# Shaping a minibinder for a histidine kinase's response regulatory domain

The target is the response regulatory domain of hybrid signal transduction histidine kinase H from Dictyostelium discoideum: KIMVAEDSLVNQKVACRFLTKLGYKKEEIIFVVNGQQAIDHIENVEMVDVILMDMQMPEVDGCEATTRIRMRYPTTGPHIIGLTANAFNEDKDKCLLSGMCHYLAKPVKMDILAVELKRAW

The starting binder has 78 residues: SERKKEIKALKKRLKKLEKYAKEYNKLAKKLAKLELKEAKSKEDKKEVKKQYKAFVKFAKKRYRKFKKKVLKEIKALA

This is the structural model for those sequences.
Amino acid sequence: KIMVAEDSLVNQKVACRFLTKLGYKKEEIIFVVNGQQAIDHIENVEMVDVILMDMQMPEVDGCEATTRIRMRYPTTGPHIIGLTANAFNEDKDKCLLSGMCHYLAKPVKMDILAVELKRAW
Amino acid sequence: SERKKEIKALKKRLKKLEKYAKEYNKLAKKLAKLELKEAKSKEDKKEVKKQYKAFVKFAKKRYRKFKKKVLKEIKALA
């Protein structure tokens, strides 16, 4: 199961298109619009294997969400890949310190996404 | 010079790394305190403390790793 935490429904559709092209079924893909929904899903519905975590989300940003997940699941939690605007580079350090495994610069390229997903598995 | 500008930026990055590490440690401590208040049994409280200790160790290791990398870059430019 893969979760995509992204506040833009248009970007969610793009991510869905990329993931289905990579061979994931739509029912294997979970979409949430903020970090709180990501946490709530993991706690109340099911654990996921990978989270694509957008750093720039309203209310609970990706770094705070990652920290909360790592607090609850320090060794058993999902593989978390941050989606950052690398042009502003300081977000990289914030993401990695929060407990993310990797990060990808926006706009996300499909070939790069495929590589990082293989690393998660 | 360009070298001095790079060193100044790296020193600023070190300050930001420390700031972020402190922010995450404060958040983790707050969350651990809340979970301890919500815990209903001795076993649950023990698990919260174990998870908090594991996070502190994880966060410290990550901070030291990134700090070391930045210091190495400054040394290489000096």
């Amino acid at each position: 199961k893969i979760m995509v935490a992204e506040d833009s429904l248009v970007n969610q559709k793009v991510a869905c298109r990329f993931l289905t092209k990579l061979g994931y079924k739509k029912e294997e893909i979970i979409f949430v619009v903020n970090g709180q929904q990501a946490i709530d899903h993991i706690e109340n519905v099911e654990m996921v294997d990978v989270i694509l975590m957008d750093m720039q989300m309203p209310e609970v940003d990706g770094c705070e969400a990652t920290t909360r997940i790592r607090m609850r699941y320090p060794t058993t939690g999902p593989h978390i890949i941050g989606l950052t605007a690398n042009a502003f580079n300081e977000d990289k350090d914030k993401c990695l310190l929060s407990g993310m495994c990797h990060y990808l610069a926006k706009p996300v390229k499909m070939d790069i996404l495929a590589v990082e997903l293989k690393r998660a598995w | 010079s360009e070298r001095k500008k790079e060193i100044k930026a790296l020193k600023k990055r070190l300050k930001k790394l420390e700031k972020y590490a402190k922010e995450y440690n404060k958040l983790a401590k707050k969350l651990a305190k809340l979970e301890l208040k919500e815990a209903k049994s001795k076993e649950d409280k023990k698990e919260v403390k174990k998870q908090y200790k594991a996070f502190v160790k994880f966060a410290k290791k990550r901070y030291r790793k990134f700090k070391k990398k930045v210091l190495k870059e400054i040394k290489a430019l000096a």

The target site includes a helical stretch carrying E64, T67, R68, M71 and R72, a loop with P74 and T75, and another helical stretch with E90, D93, K94 and L97. All structures and outcomes here are computed from models of the interface, not measured. Each design is compared with the parent sequence, the best so far.

## 1. Position 31

How does swapping L to E at position 31 affect binding?

Prediction: It tightens, and this becomes the parent sequence. The starting binder has no reliable placement, whereas E31 lies against the target's R68, M71 and R72, forming salt bridges with both arginines. Charge pairing probably anchors the binder's first helix.

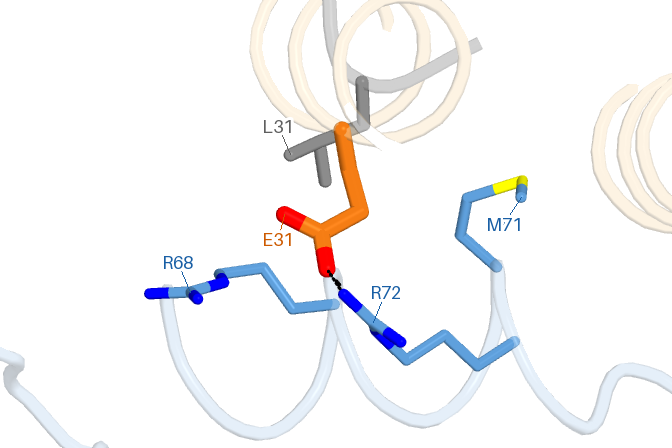
Position 31 changes from L (old, gray) to E (new, orange) beside target R68, M71 and R72 (blue). Each close-up shows one of several predicted models, with close polar atoms joined by dashes; some don't hold up in repeat predictions, and the text doesn't count them.

## 2. Position 51

Would Q to N at position 51 improve the binder?

Prediction: Yes, and the swap is kept. On the second helix, the shorter amide retains the hydrogen bond to the target's R72 backbone and still meets P74, but stops packing against R72. Binder K16 gains contact with target E90, which may contribute.

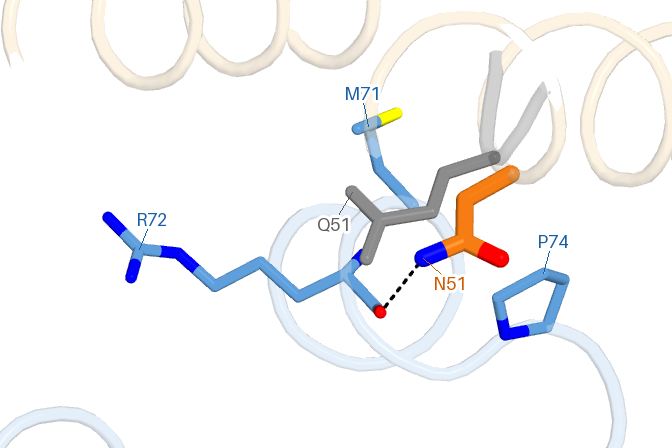
Q to N at position 51, with target M71, R72 and P74.

## 3. Position 58

Is binding stronger or weaker with F to M at position 58?

Prediction: About equal, so the parent sequence stays. Methionine keeps the ring's contact with target P74 but loses T75, suggesting that the latter adds little.

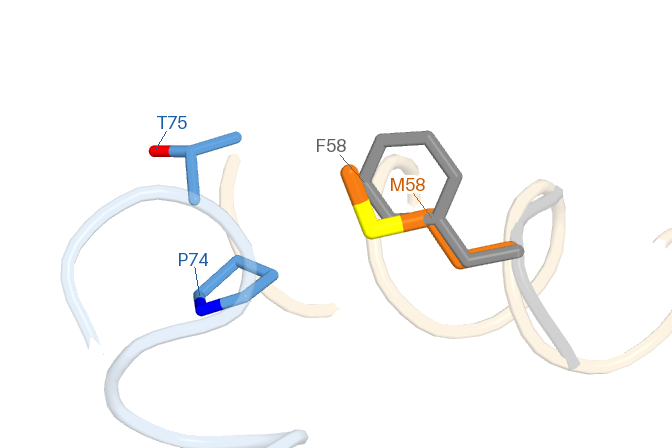
F to M at position 58, with target P74 and T75.

## 4. Positions 13 and 17

How does a design with R to Q at position 13 and L to H at position 17 bind?

Prediction: Much like the parent sequence, which stays. Position 13 loses its salt bridge to target D93 and its contact with N89, but both new residues hydrogen-bond to D93. Added packing, including binder H17 and Y20 against target L97, may also compensate.

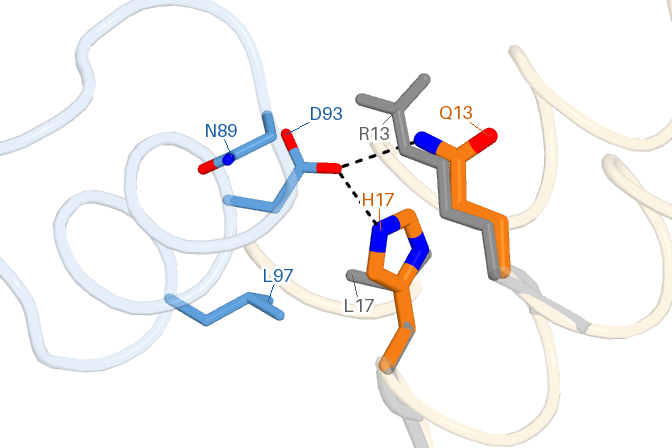
R to Q at position 13 and L to H at position 17, with target N89, D93 and L97.

## 5. Positions 17 and 63

Would L to A at position 17 with Y to D at position 63 be an improvement?

Prediction: No, a setback, and both are dropped. Alanine loses leucine's packing against target D93, while position 63 only grazes target L97 either way. Binder Y24, F58 and R62 also lose contacts, and neither swap can be blamed alone.

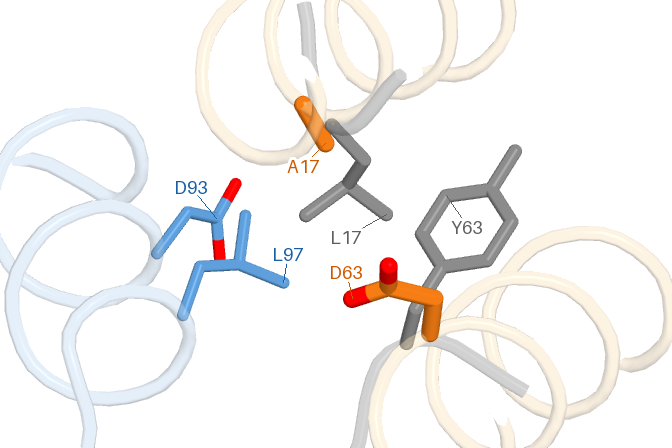
L to A at position 17 and Y to D at position 63, with target D93 and L97.

## 6. Positions 51 and 58

Which word fits binding with N to R at position 51 and F to L at position 58: stronger or weaker?

Prediction: Neither, and the parent sequence stands. Arginine preserves the hydrogen bond to the target's R72 backbone, and both new residues meet P74. Contact with target T75 again seems dispensable.

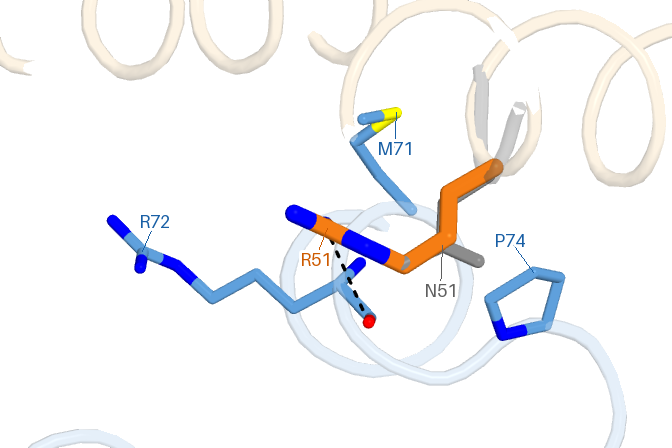
N to R at position 51, with target M71, R72 and P74.

## 7. Position 27

What does L to K at position 27 do to binding?

Prediction: It weakens greatly, so leucine stays. L27 rests against target E64, which might seem a natural partner for lysine, yet the binder can no longer be placed reliably. The position may need nonpolar packing, or lysine may be repelled by nearby target R68.

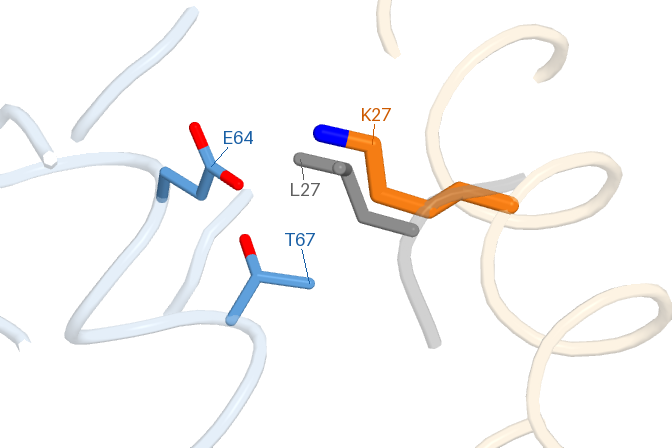
L to K at position 27, with target E64 and T67.

## 8. Position 55

Would F to L at position 55 make a better binder?

Prediction: No, a large setback, and the swap is discarded. The F55 ring covers target T67, R70 and M71, and with leucine no dependable binding arrangement emerges. A smaller aliphatic group probably cannot replace that broad, flat surface.

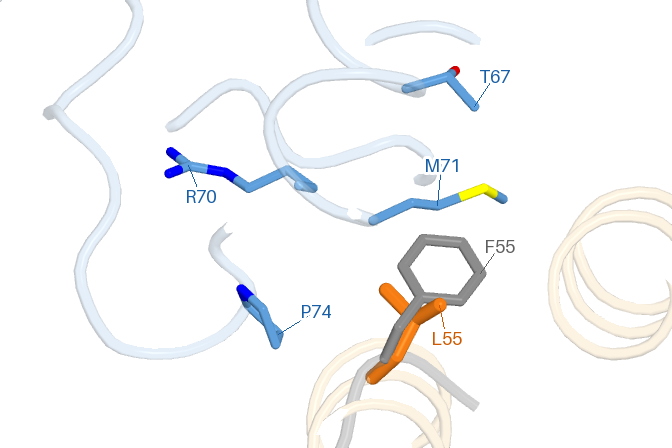
F to L at position 55, with target T67, R70, M71 and P74.

## 9. Position 13

Does R to M at position 13 make binding stronger or weaker?

Prediction: Weaker, so arginine remains. Methionine gives up target N89 and the salt bridge to D93, while binder L17 and Y20 lose packing too. Design 4 tolerates glutamine here alongside H17, so the target's D93 may need a polar partner.

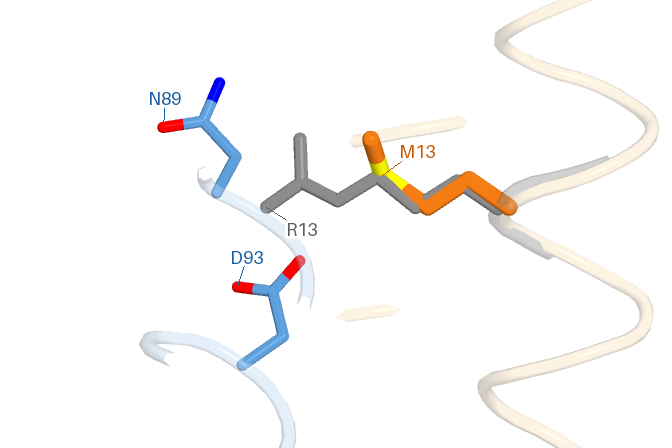
R to M at position 13, with target N89 and D93.

## 10. Position 55

How does a design with F to I at position 55 compare with the parent sequence?

Prediction: It binds far more weakly and is set aside. Isoleucine meets target M71 and P74 but misses T67 and R70. The binder's first helix gains some contacts and loses others, suggesting a shifted fit that fails to make up for the ring.

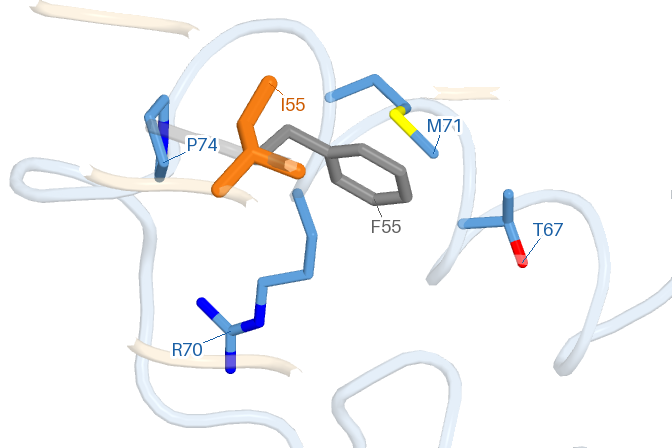
F to I at position 55, with target T67, R70, M71 and P74.

## 11. Position 48

Would V to R at position 48 help?

Prediction: No, it hurts, and valine stays. Valine only brushes target M71, and arginine finds no lasting partner. Binder E35 gains target M71, but binder E31 loses packing against target R72, so the harm may be indirect.

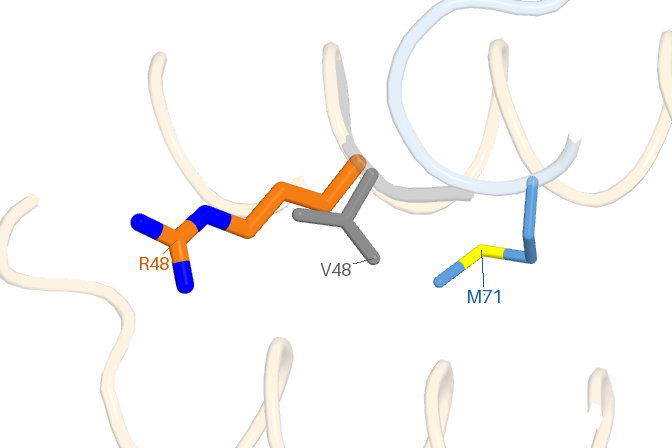
V to R at position 48, with target M71.

## 12. Positions 17 and 27

Is binding stronger or weaker with L to I at both positions 17 and 27?

Prediction: Stronger, and both swaps carry forward. I17 keeps target D93 and adds L97, while I27 extends from target E64 to T67 and R68. Binder Y20 also reaches target L97. Isoleucine's branching may fit better, though the two swaps' shares are unknown.

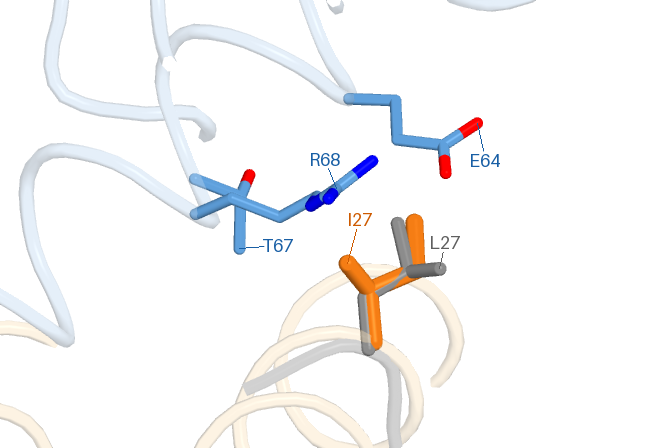
L to I at position 27, with target E64, T67 and R68.

## 13. Position 31

How does the binder fare with E to L at position 31?

Prediction: It binds far more weakly, so glutamate stays. Leucine still touches target R68 and M71, but loses R72 and both salt bridges, and binder I27 slips off target R68. Nonpolar contact apparently cannot replace charge pairing here.

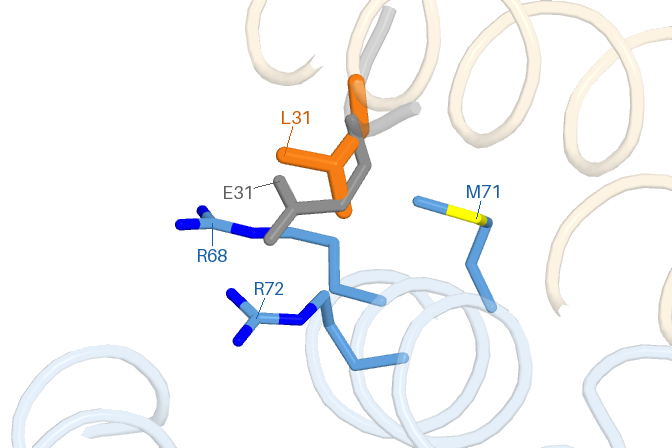
E to L at position 31, with target R68, M71 and R72.

## 14. Positions 62 and 63

Would R to T at position 62 plus Y to L at position 63 improve on the parent sequence?

Prediction: No, a step back, and neither is kept. Threonine touches target L97 but lacks arginine's hydrogen bond to that backbone and its contact with G99. Binder F58 also leaves the target's P74 and T75. Position 63 remains marginal, making position 62 the likelier, though unproven, cause.

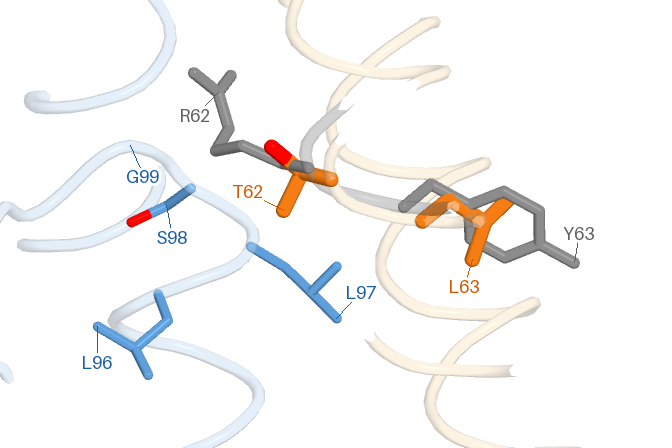
R to T at position 62 and Y to L at position 63, with target L96, L97, S98 and G99.

## 15. Position 20

Does Y to N at position 20 strengthen or weaken binding?

Prediction: Neither appreciably, and tyrosine remains. Its ring lies against target K94 and L97, which asparagine merely skims, and binder I17 loses target L97 too. The contacts do not explain why this costs so little.

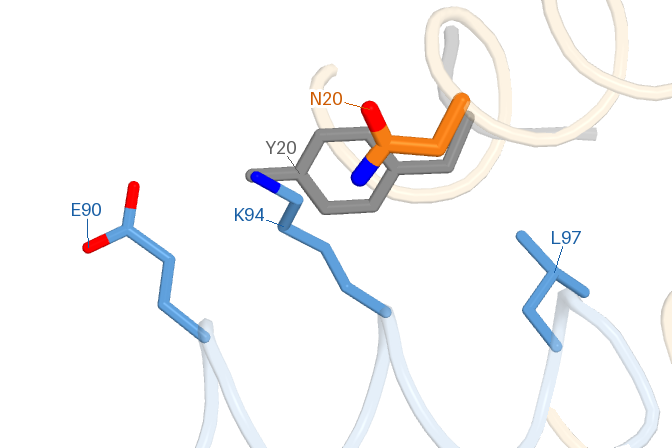
Y to N at position 20, with target E90, K94 and L97.

## 16. Position 55

How does binding respond to F to H at position 55?

Prediction: It weakens, and phenylalanine stays. Histidine holds target M71 but loses T67 and R70. Relief of a close approach between like charges, binder K69 and target K92, apparently cannot offset the smaller, more polar ring.

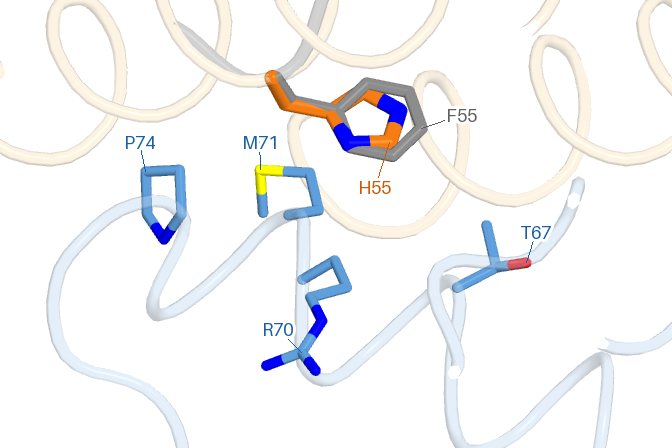
F to H at position 55, with target T67, R70, M71 and P74.

## 17. Positions 58 and 63

Would F to I at position 58 with Y to R at position 63 be an advance?

Prediction: No, a lateral change that is not adopted. Isoleucine keeps target P74 without T75, and position 63 still hardly reaches target L97. Binder R62 shifts its packing from target G99 to L97, and binder K69 moves clear of target K92.

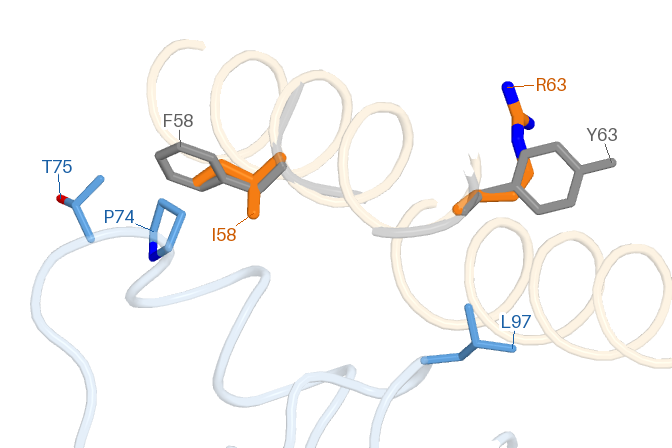
F to I at position 58 and Y to R at position 63, with target P74, T75 and L97.

## 18. Positions 35 and 66

Is binding stronger or weaker with E to L at position 35 and F to K at position 66?

Prediction: Stronger, and both are kept. Position 35 gives up a salt bridge to target R72 but still packs there and adds M71. Position 66 trades target L96 and L97 for a salt bridge with D93. Binder Y24 gains target T67, while binder Y20 leaves target L97. Either swap, or both, could explain the gain.

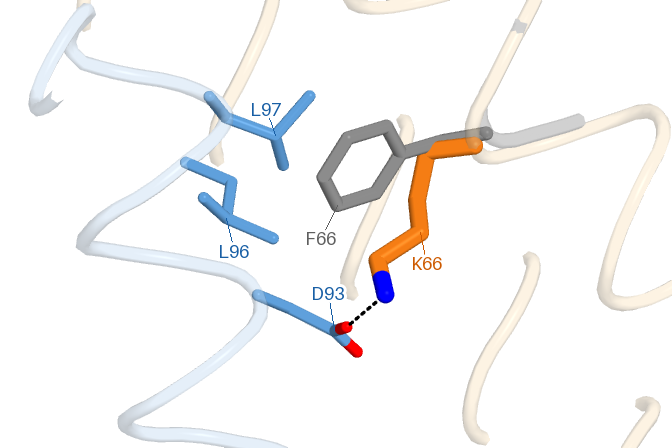
F to K at position 66, with target D93, L96 and L97.

## What this target wants from a binder

The best design carries I17, I27, E31, L35, N51 and K66, and is predicted to bind far better than the start, with a confidently modelled interface: SERKKEIKALKKRLKKIEKYAKEYNKIAKKEAKLLLKEAKSKEDKKEVKKNYKAFVKFAKKRYRKKKKKVLKEIKALA

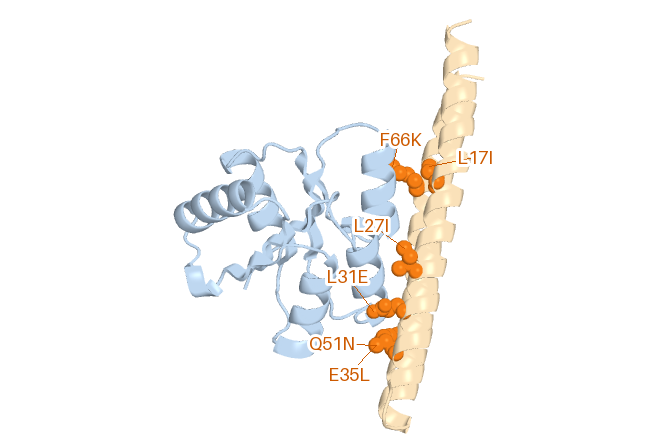
The final complex, with the target pale blue, the binder pale orange and side chains that differ from the start as orange spheres.

The predictions most clearly favor glutamate at binder position 31, pairing with target R68 and R72, and phenylalanine at position 55, covering target T67, R70 and M71. Around these, they favor nonpolar side chains at positions 27 and 35 and isoleucine at 17, although those gains come from paired swaps. At position 51, asparagine does better than glutamine.

Target D93 appears to want polar or positive partners, supplied by binder R13 and K66, while binder Y24 and R62 hydrogen-bond to the target's backbone. Position 58 tolerates several nonpolar residues that reach target P74, and position 20 tolerates asparagine.

The predictions argue against leucine at binder position 31, lysine at 27, methionine at 13, arginine at 48, and leucine, isoleucine or histidine at 55.